Mutating a minibinder against the Halobacterial output domain-containing protein

Target sequence: MDATRLNDALQAEFDSSAADRRVVVRQATDLADAGKPEADRGVALTVDDVVDHLQDAPDGADLVDRWNWWLGALDLAYGGYQQFTVQARADDPELDT

Starting binder sequence: SSEEDIEEGRKELEEFIERIREMRERLPIYSEPLKKAEKLAESIPKDLSVEEVKEFIAEIVDKLMQ

This is the structural model for those sequences.
Amino acid sequence: MDATRLNDALQAEFDSSAADRRVVVRQATDLADAGKPEADRGVALTVDDVVDHLQDAPDGADLVDRWNWWLGALDLAYGGYQQFTVQARADDPELDT
Amino acid sequence: SSEEDIEEGRKELEEFIERIREMRERLPIYSEPLKKAEKLAESIPKDLSVEEVKEFIAEIVDKLMQ
């Protein structure tokens, strides 16, 4: 998956920050490289597919919420997609102190 | 055996419900549709094979995505 093309598509289609795009592009690239959607659904993940699925999220959601909705649905259906959501990011834990 | 299959189905169902609850906690903006999915999952019979449980799970996810 072309990371630059995905970033440009997300910027064009969604009201998003550069930081949010960077995180989603990283996760989408990691997901595509893992080959799990291809194994589960029989087709390689494309930029157009990602954009289409993120557009199907409920209205009013920001880019990260849209990503987590779609990945959550994949995880419910197939299992093993939690590692590709943003919620598990170690750089923003809910301060355990 | 089919009895081991039913036990595996029960575990699959438990894991599905747990994943829904975790997703509701992580994504509170989507709590209402996920609550509906949780209620549907809780209504799945507990004497089904793992294959049958997976079929019900697929239908619930399909409804959720609509």

All structures and binding changes described here are computational predictions, and none is confirmed by measurement.

Step 1. Q: What does I20R, in the binder's first helix, do to the starting design? A: It is predicted to weaken binding. Ile20 rests against target Leu76, whereas the arginine variant cannot be placed reliably. A charged group probably suits this hydrophobic spot poorly. The starting design remains the running best.

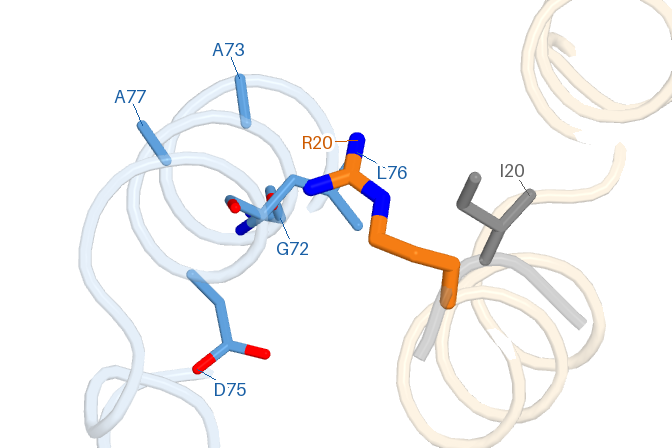
I20R is overlaid on the earlier pose near target Leu76, with the old side chain gray, the new one orange and target residues blue. These views use one predicted model apiece and draw its polar contacts as dashes; the discussion ignores those that don't recur across predictions.

Step 2. Q: How does the binder fare with M23L in helix 1, Y30F in the following loop and P33R in helix 2? A: Predicted affinity is much higher. Leu23 keeps methionine's contacts with target Gly72 and Leu76 but not Trp69. Phe30 gives up tyrosine's hydrogen bond to the target's Asp65 backbone, still packs against Pro58, Ala61, Asp65 and Trp69, and adds Ala57. Where proline meets only target Trp69, Arg33 also reaches Ala57 and Asp56, forming a salt bridge and a backbone hydrogen bond with the latter. The charge pairing plausibly helps, though no mutation is tested alone. All three carry forward.

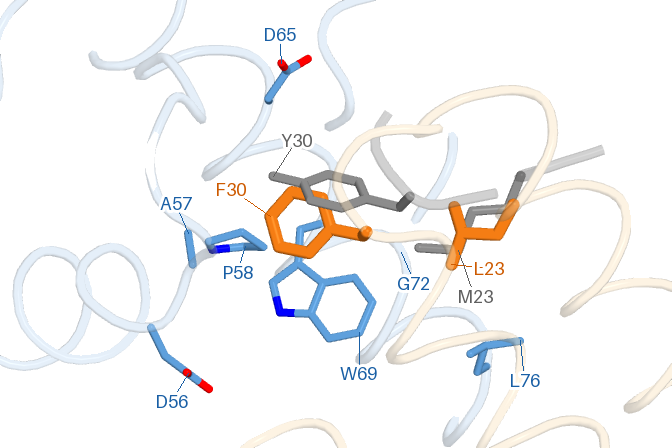
Y30F and M23L are shown with target Ala57, Pro58, Asp65, Trp69, Gly72 and Leu76.

Step 3. Q: What follows from F16W in helix 1, I29V in the loop and Q66N at the binder's end? A: The variant underperforms the running best in silico and is dropped. Trp16 stays on target Leu76 and adds a hydrogen bond to its backbone. Ile29 packs against target Gly60 and Ala61, but the shorter valine only grazes that region, and Asn66 loses a faint contact with target Asp56. Looser loop packing may be part of the cost.

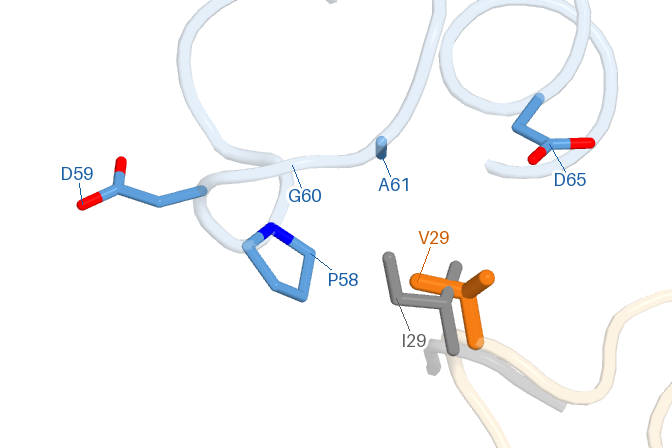
I29V is shown beside target Pro58, Gly60, Ala61 and Asp65.

Step 4. Q: What happens with R26Q in helix 1 and L27F in the loop? A: The design is expected to be a much weaker binder, so neither mutation is kept. Leu27 sits against target Asp65, Asn68 and Trp69, while Arg26 only brushes target Thr85 and Gln87. The variant has no dependable binding geometry. A rigid ring may fit leucine's space badly, but the two effects cannot be separated.

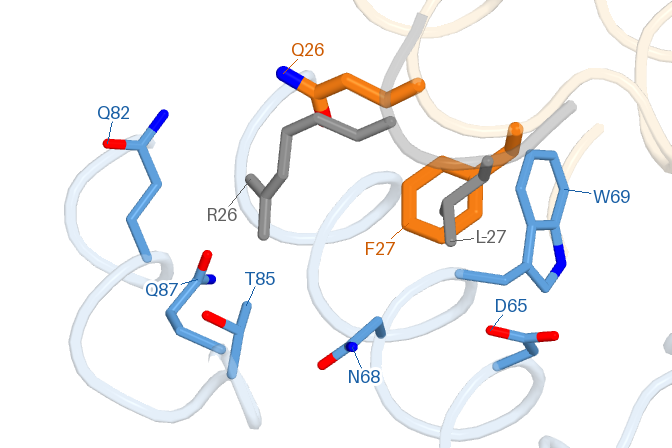
L27F and R26Q appear with target Asp65, Asn68, Trp69, Thr85 and Gln87.

Step 5. Q: How do two tryptophans, F30W in the loop and I57W in helix 3, affect the binder? A: They are predicted to weaken binding greatly. Trp30 retains target Ala57, Pro58 and Trp69 but loses Ala61 and Asp65, and binder Ile29 leaves target Gly60, suggesting that the larger ring unsettles the loop. Trp57 turns a marginal contact with target Leu76 into packing and a backbone hydrogen bond, yet the running best stands.

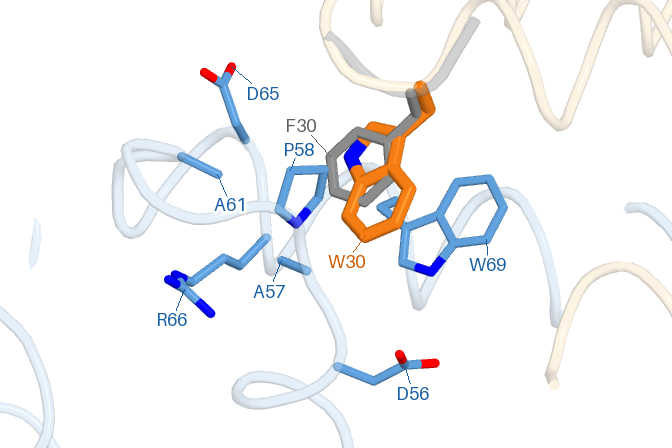
F30W is shown among target Ala57, Pro58, Ala61, Asp65 and Trp69.

Step 6. Q: What comes of R19K, which exchanges one positive side chain for another in helix 1? A: It outperforms the running best in silico and is carried forward. Lys19 preserves arginine's salt bridge to target Asp75 and adds packing against Leu76. Its flexible carbon chain probably lies against the leucine while its charged tip pairs with the aspartate.

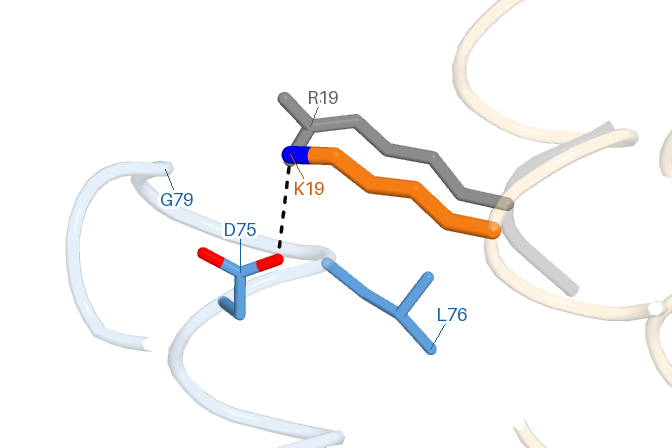
R19K is shown with target Asp75, Leu76 and Gly79.

Step 7. Q: What is the effect of L27Q in the binder's loop? A: Predicted affinity is far lower, and Leu27 stays. Gln27 still touches target Asn68 and Trp69, but trades packing on Asp65 for a hydrogen bond to its backbone. Binder Phe30 loses target Ala61, and binder Arg26 loses a hydrogen bond to the target's Val86 backbone. With step 4, this suggests that both leucine's shape and its nonpolar character matter.

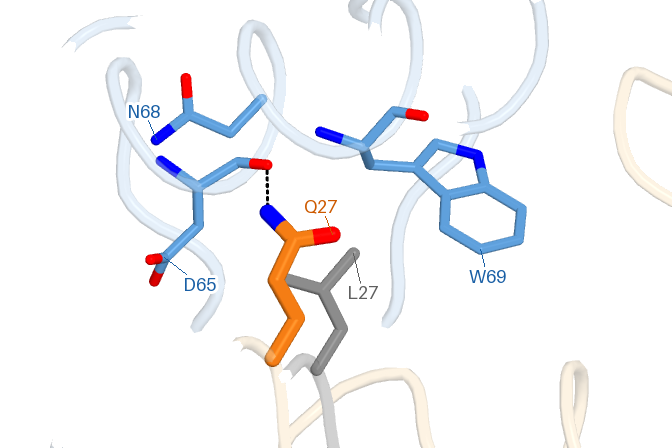
L27Q appears beside target Asp65, Asn68 and Trp69.

Step 8. Q: How does K19H in helix 1 fare together with I29L in the loop? A: The pair is predicted to weaken binding and is discarded. His19 touches target Asp75 and Leu76, but a hydrogen bond replaces the salt bridge, as expected for a mostly neutral side chain. Leu29 holds target Ala61 while losing Pro58 and Gly60. Elsewhere, binder Val61 gains target Ala73 and binder Arg26 lets go of target Val86. Either mutation could be responsible.

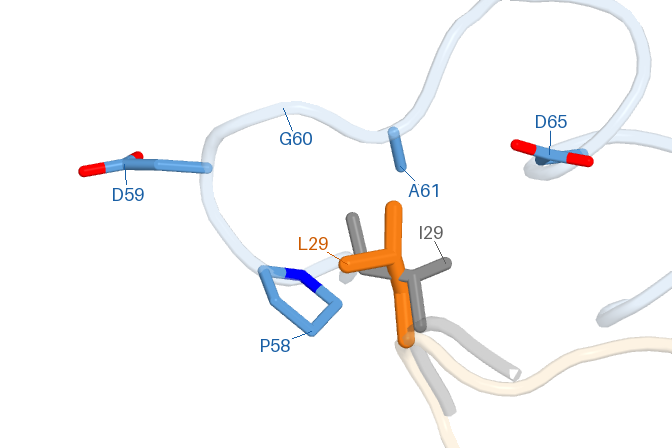
I29L is shown near target Pro58, Gly60 and Ala61.

Step 9. Q: What do E4S in helix 1 and A58L in helix 3 do? A: The result is expected to be a stronger binder and becomes the running best. Binder position 4 makes no lasting target contact before or after. Leu58 reaches target Ala77 and Tyr78, where alanine has no steady contact. Again binder Val61 gains target Ala73 and binder Arg26 loses target Val86. The added hydrophobic packing is the likelier cause, although E4S may contribute.

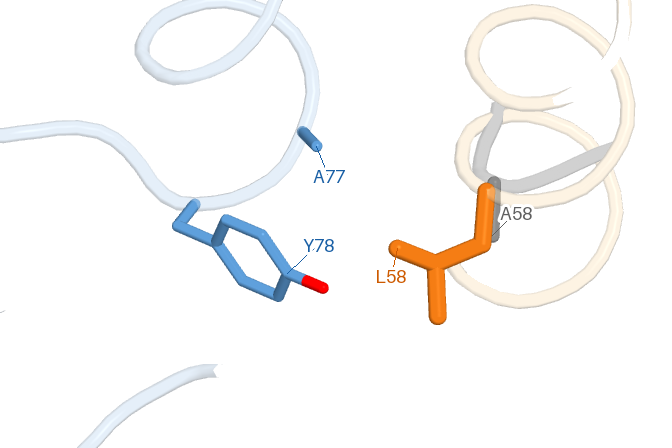
A58L is shown with target Ala77 and Tyr78.

Step 10. Q: How does the binder respond to F16M in helix 1 and R33L in helix 2? A: It underperforms by a wide margin in silico, and neither mutation is retained. Met16 only skims target Leu76, which phenylalanine packs against. Leu33 keeps target Trp69 but loses Ala57 and every interaction with Asp56. Binder Ile29 shifts from target Pro58 and Gly60 to Asp65, and binder Leu34 leaves target Trp69. New hydrogen bonds from binder Arg26 to target Thr85 and Val86 apparently cannot compensate. The missing salt bridge is one plausible cause.

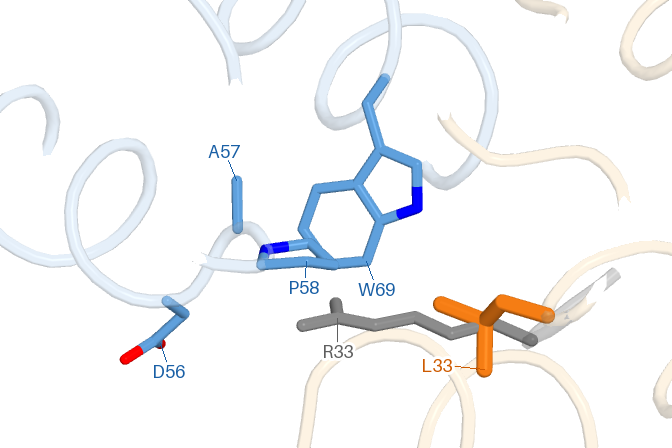
R33L appears with target Asp56, Ala57, Pro58 and Trp69.

Step 11. Q: What results from I20F in helix 1, F30P in the loop and L58Q in helix 3? A: Predicted affinity is much lower, leaving the running best unchanged. The original residues cover target Leu76, the patch around Trp69, and Ala77 and Tyr78, respectively. No trustworthy pose emerges for the variant, so contacts cannot show which change matters most.

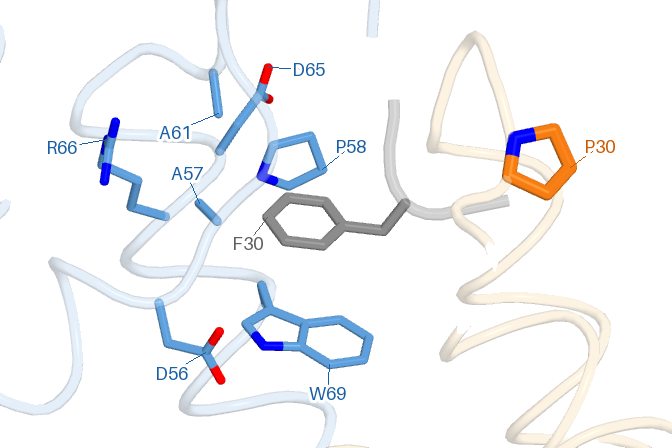
F30P is overlaid on the earlier pose near target Pro58, Ala61 and Trp69.

Step 12. Q: What does the loop mutation F30L do alone? A: It is predicted to weaken binding sharply, so Phe30 remains. The ring spans target Ala57, Pro58, Ala61, Asp65 and Trp69, while the leucine variant's placement is uncertain. Hydrophobicity alone seems insufficient, and a flat ring of this size probably fits best against the target's proline and tryptophan.

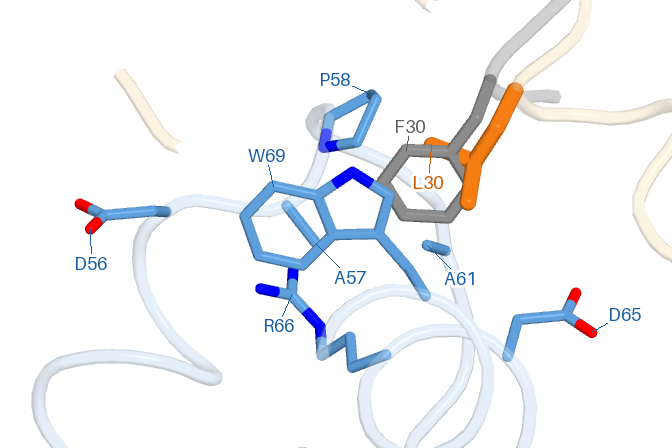
F30L is shown among target Ala57, Pro58, Ala61, Asp65 and Trp69.

Step 13. Q: What happens when I20Q and L23P in helix 1 join R33Y in helix 2? A: This is expected to be a far weaker binder and is set aside. The mutations replace two nonpolar partners of target Leu76 and the positive partner of target Asp56, and proline may also distort the helix. Without a reliable model of the complex, these remain possible explanations only.

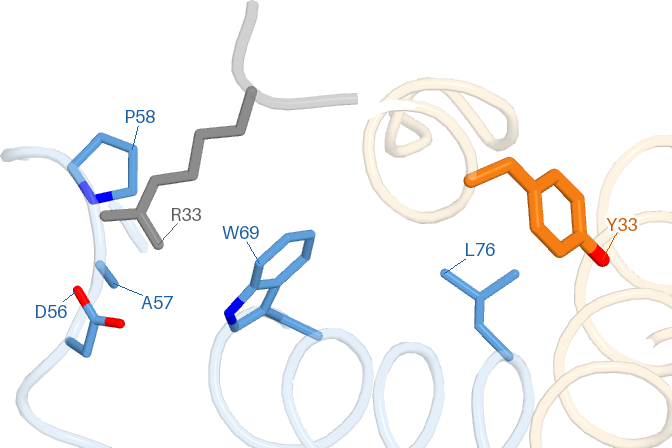
R33Y is overlaid on the earlier pose beside target Asp56, Ala57 and Trp69.

Step 14. Q: How does I20V in helix 1 fare with L27F and F30Y in the loop? A: The combination underperforms heavily in silico and is not kept. Val20 still meets target Leu76, but Phe27 holds only target Asn68, losing Asp65 and Trp69. Tyr30 loses target Ala61 and Asp65, and the salt bridge from binder Lys19 to target Asp75 disappears. As in steps 4 and 5, extra bulk in the loop may spoil the fit.

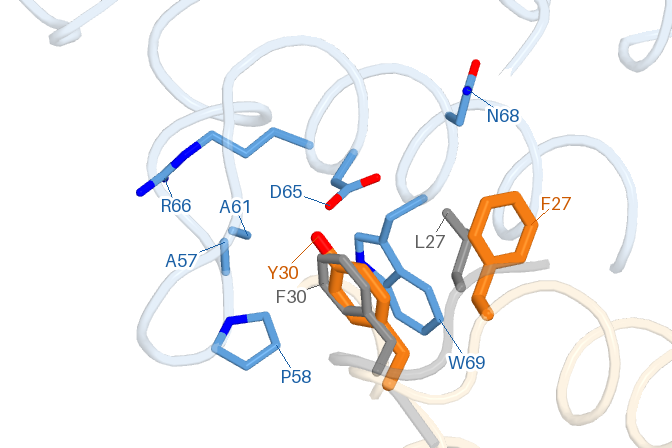
F30Y and L27F appear with target Pro58, Ala61, Asp65, Asn68 and Trp69.

Step 15. Q: What is the outcome of L27I in the loop plus L34R in helix 2? A: Predicted affinity is far lower, and the running best holds. Both binder leucines lie against target Trp69, and the variant cannot be positioned with confidence. Isoleucine's different branching or arginine's charge could disturb that packing.

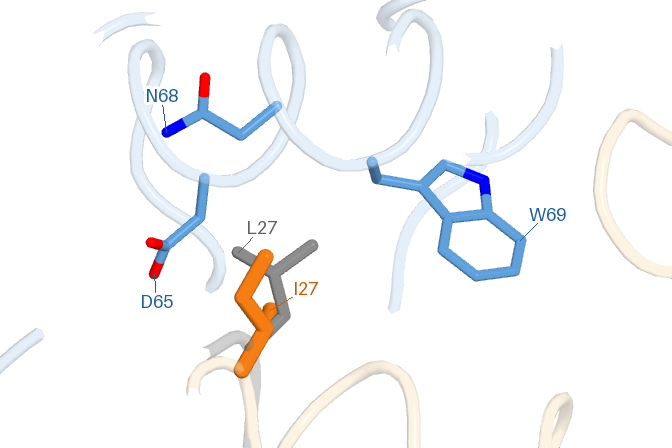
L27I is overlaid on the earlier pose with target Asp65, Asn68 and Trp69.

Step 16. Q: What do F30A in the loop, L34I in helix 2 and V61N in helix 3 do together? A: They are predicted to weaken binding greatly and are rejected. Phe30 and Leu34 both contact target Trp69, and Val61 covers target Ala73, Leu76 and Ala77. The variant's contacts are unresolved. Losing the ring fits step 12, although the other mutations may add to the cost.

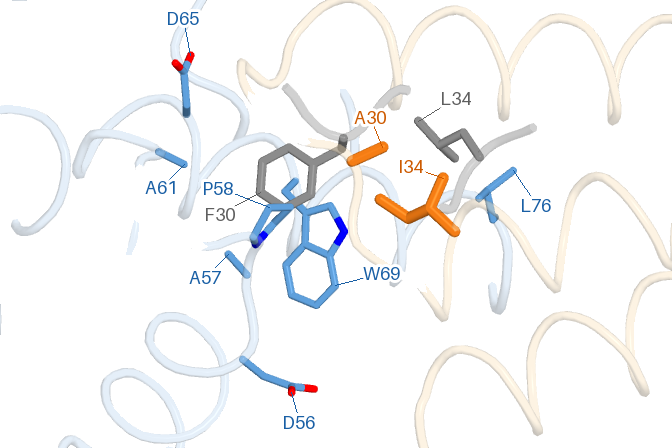
F30A and L34I are shown with target Ala57, Pro58, Ala61 and Trp69.

The overall best is the design from step 9, carrying E4S, R19K, M23L, Y30F, P33R and A58L. Its predicted affinity is far higher than that of the start, and its interface is modelled with confidence.

Final binder sequence: SSESDIEEGRKELEEFIEKIRELRERLPIFSERLKKAEKLAESIPKDLSVEEVKEFILEIVDKLMQ

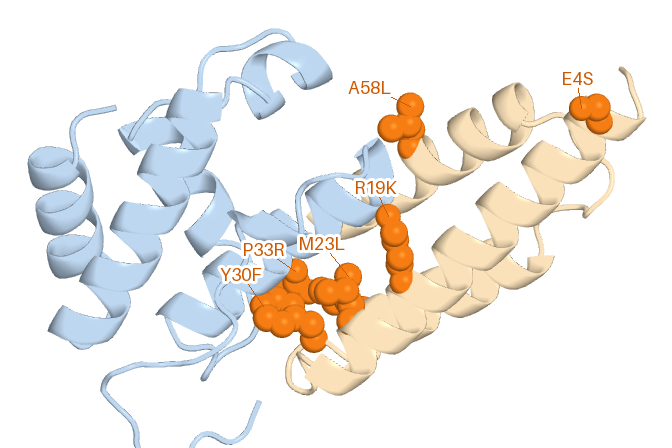
The whole final complex shows the target in pale blue, the binder in pale orange and the side chains that differ from the start as orange spheres.

The predictions favor nonpolar cover for two target residues: Trp69, met by binder Leu27, Phe30, Leu34 and Leu64, and Leu76, met by binder Phe16, Ile20, Leu23 and Val61. Binder Ile29 extends this surface to target Pro58, Gly60 and Ala61, and binder Leu58 extends it to target Ala77 and Tyr78. Positive side chains are favored alongside, with binder Lys19 pairing with target Asp75 and binder Arg33 with target Asp56.

Single mutations support isoleucine at binder position 20, leucine at 27, phenylalanine at 30 and lysine at 19, while the other preferences rest on combined mutations or modelled contacts. The predictions argue against polar or charged residues at the nonpolar positions, bulkier loop residues, removing the ring at 30 and giving up either salt bridge.